Biochemist: The target is the DNA repair protein RadC from Pseudomonadota, possibly just one domain: MSQPSFPSIESALLVRDAQGRYLPATTDQILEAARLAVDQKMVRGTAFTSPAVVKEYLTAKLAGFDVEVFAVLFLDSRHRLIEYVEMFQGSLNQASVYPREVVKAALQRHAAAVIVAHNHPSGSPEPSEADKALTTHLKKALALLDVRTLDHIIVAGQETVSFAERGLL

The starting minibinder has 78 residues: DFDPNFDRRPVRRFQDLLAQIHREFPRQFSRRNYRYFFRAAARAGSARQLRDVQLRFVFEFADVVGADVDYLIAVARR

Folding the sequences together gives this model.
Amino acid sequence: MSQPSFPSIESALLVRDAQGRYLPATTDQILEAARLAVDQKMVRGTAFTSPAVVKEYLTAKLAGFDVEVFAVLFLDSRHRLIEYVEMFQGSLNQASVYPREVVKAALQRHAAAVIVAHNHPSGSPEPSEADKALTTHLKKALALLDVRTLDHIIVAGQETVSFAERGLL
Amino acid sequence: DFDPNFDRRPVRRFQDLLAQIHREFPRQFSRRNYRYFFRAAARAGSARQLRDVQLRFVFEFADVVGADVDYLIAVARR
């Protein structure tokens, strides 16, 4: 089921087709453009030091999924983005989020820190007990190899929850 | 890839982890394996070189150590 639609985006944005005609952008085209736009803001090595910047980026990247997607922001020692990776999808818990794969990915990228994130297609950003358990488990695994877990962000539409702000990290 | 300012505290922490893994899983992570990775970490001259040693360790022992990461976390926190 699609995300709840706010007012229709009737001709607010147009895309040019291969024949040079201008057509209304589809919802998926707008979402993809937003994902590209937030990546362009990060191309210059902007540090993810502001909670608002992190939440804005992840809201755009995780928009439009109808299943849970678990993503990782791999960060260098100055908290600049090395890479955003969508690593797992489906029902997320300790049995489907594999710490060893996140550790390997972090080491491969020479990451000093991570921010982890996932969406709730249900529209509620509240952390479940499964979310809390997998976060604790992952944080401990990464710490064994000196990779810091800075936060876990849950995205539900336009709403976000930060584990760090809630004292859950 | 030599870094004269390389902080060696991560080297020591990794070596301590290797010793703990060998102590807890001596059949799966033998004394020979322990000594190999201990020396490889000691020779690391930069954070990048240490990360490469760590990556090789995790990759070579993924089936054993990966299945036991949860156990190692529990042991490390006692």

Where do they meet?

Structural biologist: Binder helices 1 and 3 cover a largely helical site, where the target's hydrophobic Leu107, Leu144 and Leu145 lie among charged Lys104, Lys140 and Asp146. All structures and binding effects here are computed from modelled interfaces, not measured.

Biochemist: Take each design against its parent, the best so far. What about Leu17Tyr + Ile73Glu?

Structural biologist: Leu17, in helix 1, touches target Leu144, and Ile73, in helix 3, touches target Lys140 and Ala141. The pair is predicted to weaken binding. No reliable pose emerges, and neither replacement can be blamed alone.

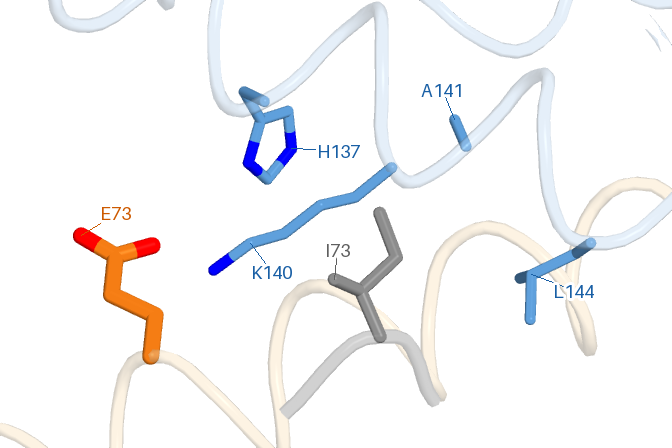
Ile73Glu overlaid on the parent's pose, with the old side chain gray, the new one orange, and target His137, Lys140, Ala141 and Leu144 blue. Only one of the repeated predictions is pictured each time, with dashes for its possible hydrogen bonds; a bond that most other predictions lack is treated as absent in the text.

Biochemist: And Asp70Leu + Ala76Thr, in helix 3?

Structural biologist: Asp70 hydrogen-bonds to target His137, while Ala76 grazes target Leu144. This design is less likely to bind, by the model. Its placement is uncertain, but leucine cannot make that hydrogen bond, which may contribute.

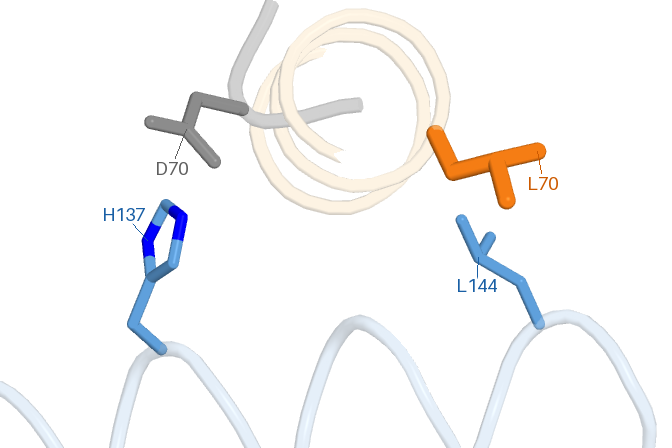
Asp70Leu overlaid on the parent's pose, near target His137 and Leu144.

Biochemist: What does Val58Phe + Gly66Phe do?

Structural biologist: In helix 3, Val58 rests against target Lys104, and Gly66 hardly reaches target Arg100. Together the replacements are expected to enhance affinity, and both carry forward. Phe58 contacts target Arg100, Val103, Lys104 and Leu107, and Phe66 meets target Arg100, Val103 and Ala141. Binder Asp63 also gains a salt bridge to Arg100. The rings probably cover nonpolar surface that smaller residues leave exposed.

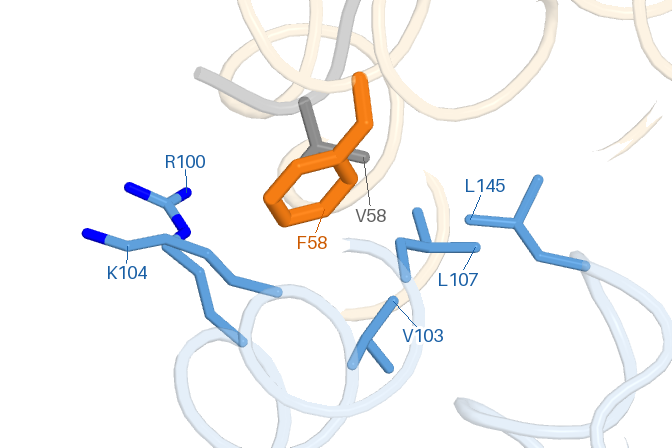
Val58Phe among target Arg100, Val103, Lys104 and Leu107.

Biochemist: How about Gln54Trp + Val65Ile?

Structural biologist: Both helix 3 residues make only light contact, Gln54 with target Leu107 and Leu145, Val65 with target Leu144. The pair is predicted to weaken binding greatly. Added bulk may crowd the interface, though there is no dependable pose to show it.

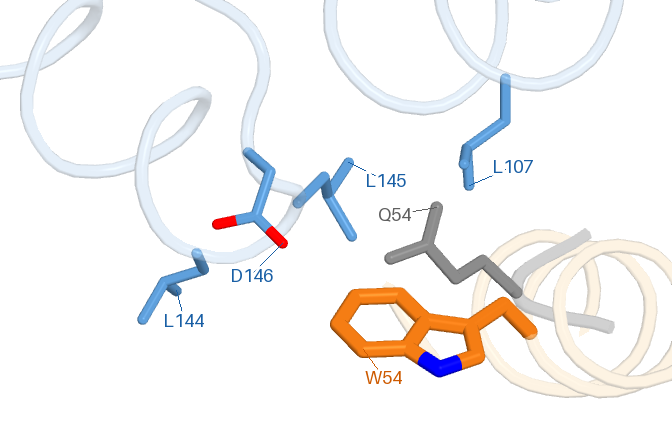
Gln54Trp beside target Leu107 and Leu145.

Biochemist: Pro10Gly + Arg51Lys?

Structural biologist: Pro10, in helix 1, skims target Asp146. Arg51, in helix 3, lies against target Leu107 and His110 and hydrogen-bonds to the target backbone at Ala111, Leu145 and Asp146. Predicted affinity is about the same, so the parent stays. Gly10 still skims Asp146, and Lys51 keeps the packing without the hydrogen bonds, suggesting that a long, positive side chain suffices.

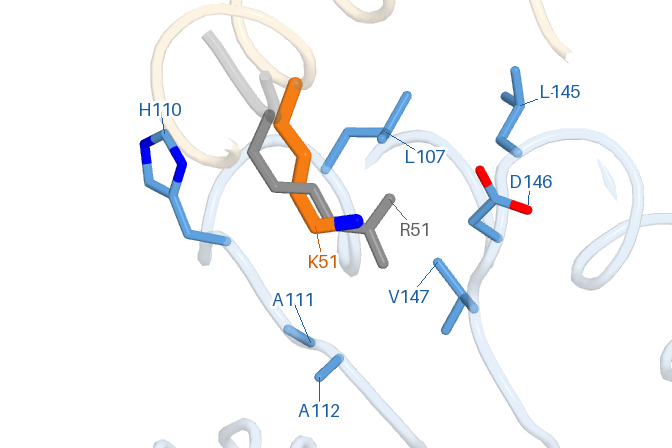
Arg51Lys with target Leu107, His110, Ala111, Leu145 and Asp146.

Biochemist: What happens with Phe58Glu?

Structural biologist: Phe58 spans target Arg100, Val103, Lys104 and Leu107. Replacing it is expected to reduce affinity sharply. The model finds no convincing arrangement; nearby positive charges apparently cannot compensate for losing the ring.

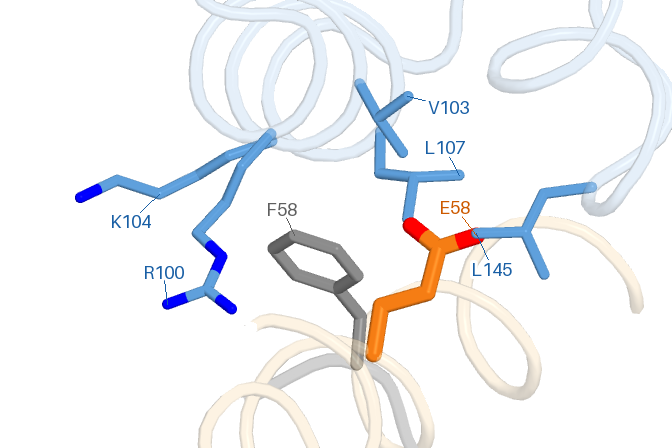
Phe58Glu overlaid on the parent's pose, with target Arg100, Val103, Lys104 and Leu107.

Biochemist: And Phe14His, in helix 1?

Structural biologist: Phe14 leans on target Leu145. With histidine, the design is less likely to bind, by the model. The pose is unresolved, but a polar ring plausibly suits leucine less well.

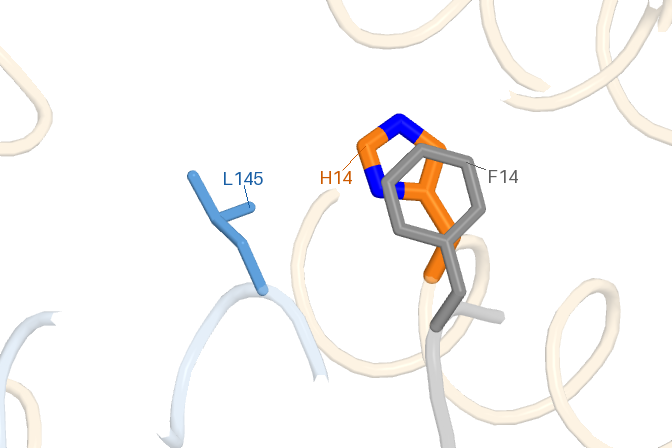
Phe14His beside target Leu145.

Biochemist: What about Arg51Thr?

Structural biologist: Arg51 reaches target Leu107, His110 and the nearby backbone. Threonine is predicted to weaken binding substantially. No trustworthy pose results; this short, neutral residue probably lacks the reach and charge that arginine and lysine share.

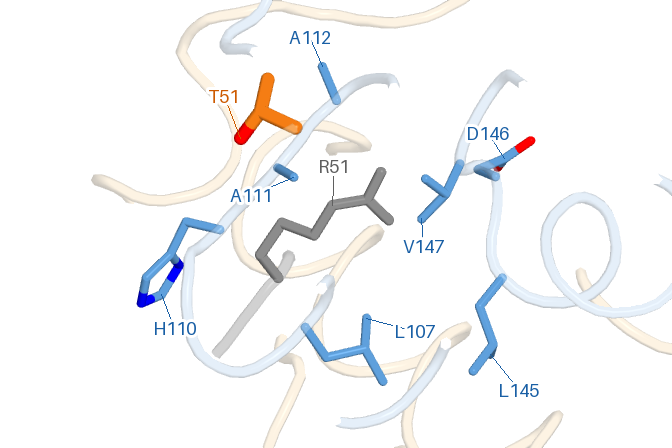
Arg51Thr overlaid on the parent's pose, near target Leu107, His110 and Asp146.

Biochemist: Phe59Leu?

Structural biologist: Phe59, in helix 3, has no consistent target contact. Leucine is expected to enhance affinity and joins the parent. It touches target Lys104, and the binder shifts: its Val69 meets target Pro99, its Tyr71 meets target Tyr98, and its Leu72 forms a backbone-to-backbone hydrogen bond with target Val97. Either the local contact or the repositioning could explain the gain.

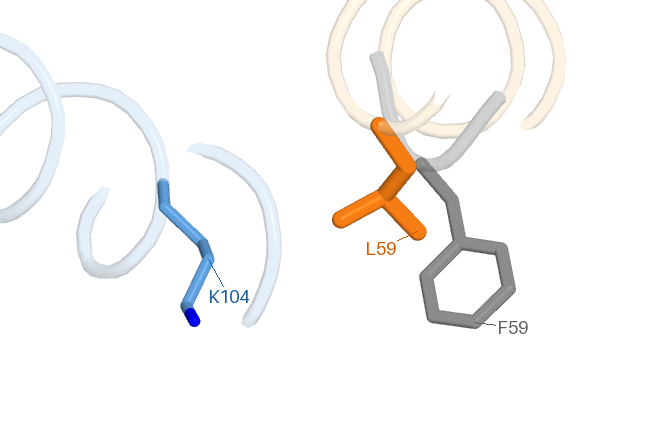
Phe59Leu beside target Lys104.

Biochemist: How does Leu55Val fare?

Structural biologist: Leu55, in helix 3, contacts target Leu107 and Gln108. Valine is predicted to weaken binding. It keeps only Leu107, while binder Leu17 loses target Leu144 and binder Arg51 loses its bonds to the target backbone at Leu145 and Asp146. Shortening this side chain seems to loosen the surrounding interface.

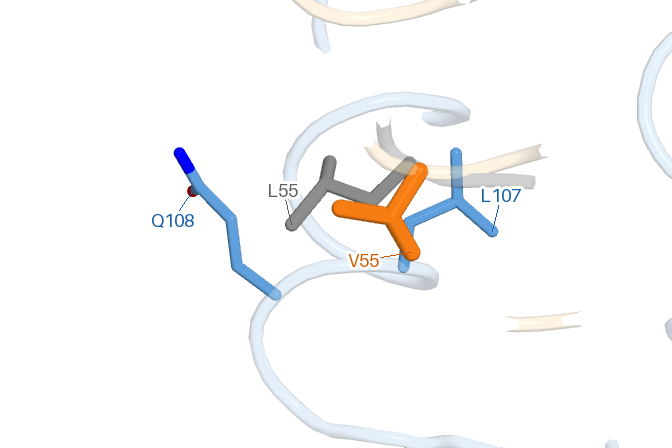
Leu55Val with target Leu107 and Gln108.

Biochemist: And Arg13Leu + Leu59Arg?

Structural biologist: Arg13, in helix 1, forms a salt bridge with target Asp146, and Leu59 touches target Lys104. By the model, this design is far less likely to bind. It has no settled pose. Removing the bridge, putting positive charge beside Lys104, or both could be responsible.

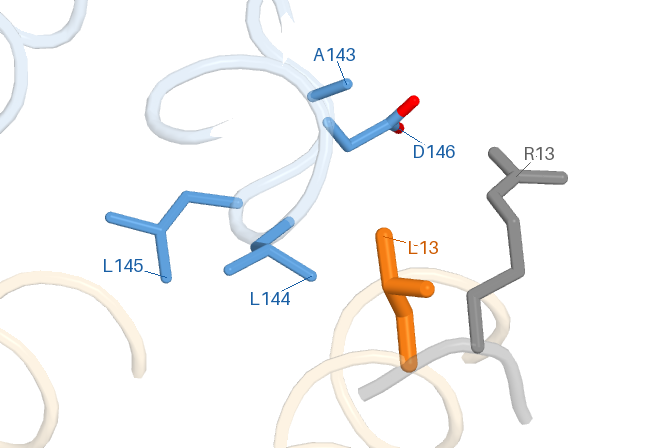
Arg13Leu near target Leu144, Leu145 and Asp146.

Biochemist: What about Phe58Lys?

Structural biologist: The parent's ring covers target Arg100, Val103, Lys104 and Leu107. Lysine is expected to reduce affinity greatly. Its contacts cannot be assigned, but with both charges disfavored, this position appears to need hydrophobic character.

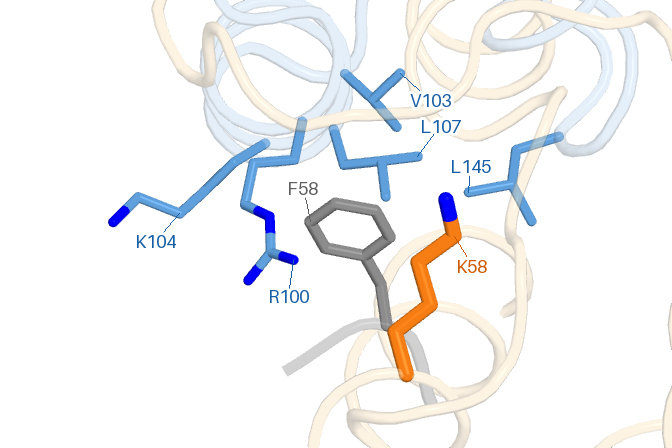
Phe58Lys overlaid on the parent's pose, with target Arg100, Val103, Lys104 and Leu107.

Biochemist: Ile73Asp?

Structural biologist: In the current parent, Ile73 touches target Gln94. Aspartate is predicted to strengthen binding greatly and is kept. It forms a salt bridge with target Lys140, the likely reason. The pose shifts again: binder Phe66 gains target Pro99, while binder Val69, Tyr71 and Leu72 lose their recently acquired contacts. The earlier glutamate here comes with Leu17Tyr in another parent, so it is no clean test of charge.

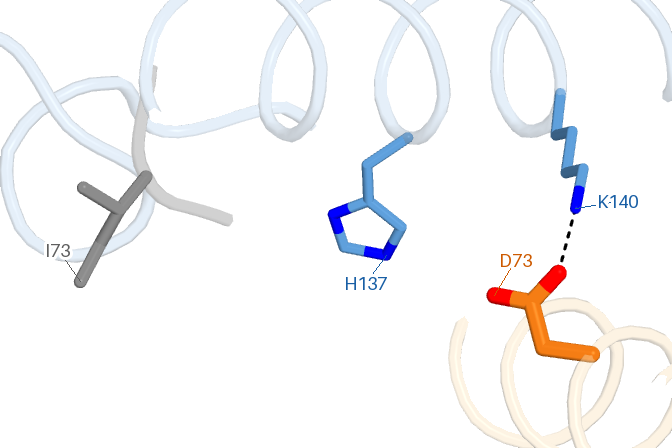
Ile73Asp near target His137 and Lys140, with the old binder overlaid on the new pose.

Biochemist: What does Pro10Lys + Arg48Gln do?

Structural biologist: Pro10 brushes target Asp146, and Arg48, in helix 3, both packs against and hydrogen-bonds to target His110. Expected affinity hardly changes, and the parent stays. Lys10 gains a salt bridge to Asp146, but Gln48 keeps only the packing and binder Phe14 loses target Leu145. These changes may cancel.

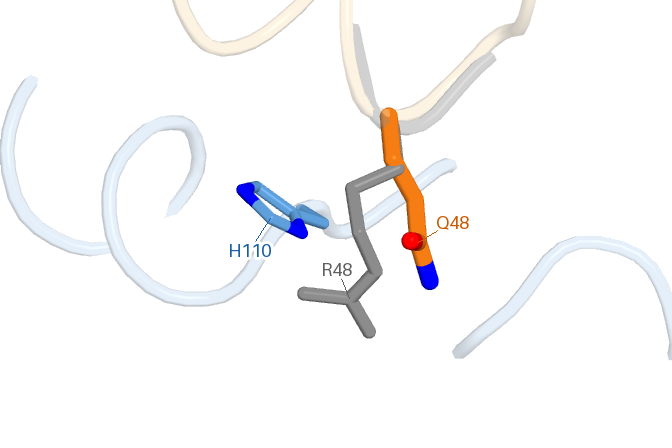
Arg48Gln beside target His110.

Biochemist: And Arg51Tyr?

Structural biologist: Arg51 contacts target Leu107 and His110, plus the backbone of Ala111, Leu145 and Asp146. Tyrosine makes the design much less likely to bind, by the model. It touches His110 and Ala111, keeping the hydrogen bond to Ala111, but loses the rest. A rigid, neutral ring seems a poor substitute for a flexible, positive chain.

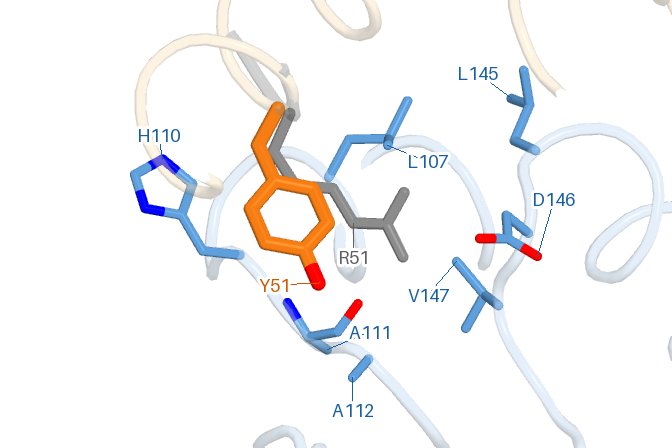
Arg51Tyr with target Leu107, His110, Ala111, Leu145 and Asp146.

Biochemist: How about Ala47Pro + Asp68Phe, in helix 3?

Structural biologist: Ala47 makes no stable target contact, and Asp68 only just reaches target Leu144. The pair is expected to enhance affinity, and both carry forward. Phe68 settles against Leu144, binder Asp73 adds packing with target Lys140, and Pro47 still lacks a steady partner. Better hydrophobic coverage is a plausible reason, though neither replacement is tested alone.

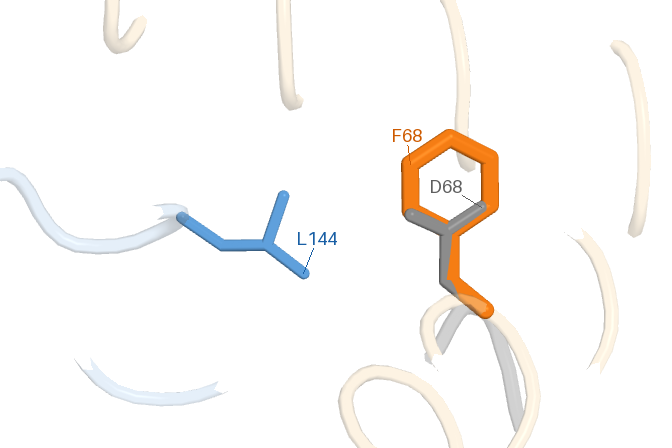
Asp68Phe beside target Leu144.

Biochemist: Arg48Met?

Structural biologist: Arg48 lies against target His110 and hydrogen-bonds to it. Methionine is predicted to leave binding essentially unchanged, so the parent stays. It preserves the packing alone, suggesting that the hydrogen bond is dispensable.

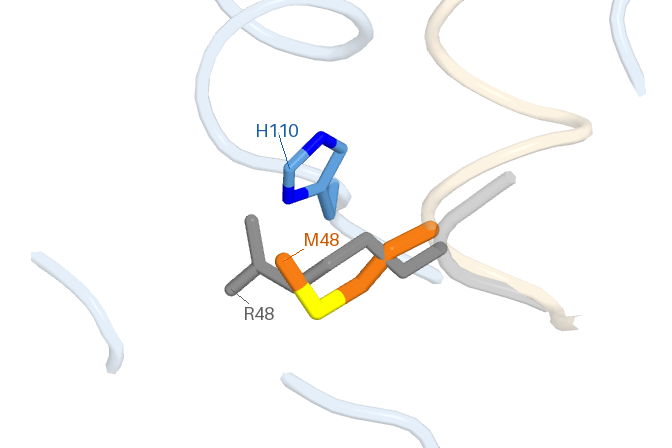
Arg48Met beside target His110.

Biochemist: Which design comes out best overall?

Structural biologist: The one with Ala47Pro + Val58Phe + Phe59Leu + Gly66Phe + Asp68Phe + Ile73Asp, which has a confidently modelled interface and is predicted to bind far more strongly than the start: DFDPNFDRRPVRRFQDLLAQIHREFPRQFSRRNYRYFFRAAARAGSPRQLRDVQLRFFLEFADVVFAFVDYLDAVARR

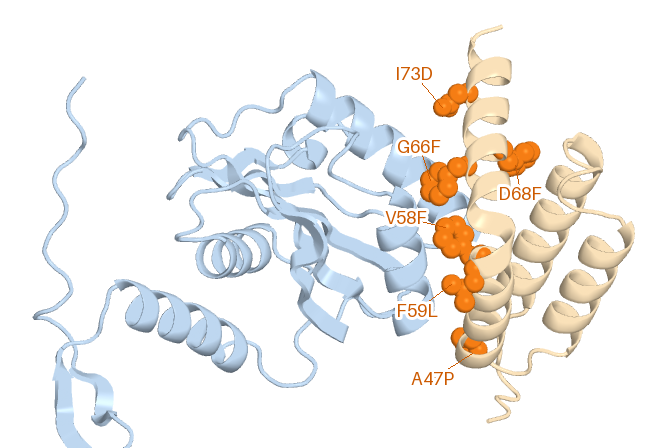
The final complex, with the target pale blue, the binder pale orange, and side chains that differ from the start as orange spheres.

Biochemist: So what does this target want from a binder?

Structural biologist: The predictions favor a hydrophobic face on binder helix 3: Leu55 against target Leu107 and Gln108, Phe58 across target Val103, Lys104 and Leu107, and Leu59 beside target Lys104. Binder Phe66 and Phe68 extend that face, though each is supported only as part of a pair. From helix 1, Phe14 and Leu17 cover target Leu145 and Leu144.

Around this core, they favor aspartate at binder position 73, facing target Lys140, and a long, positive side chain at 51. Binder Arg13 and Asp63 add salt bridges to target Asp146 and Arg100, while binder positions 10 and 48 appear tolerant. The predictions argue against either charge at 58, threonine or tyrosine at 51, a shorter side chain at 55, a polar ring at 14, and enlarging 54 and 65 together.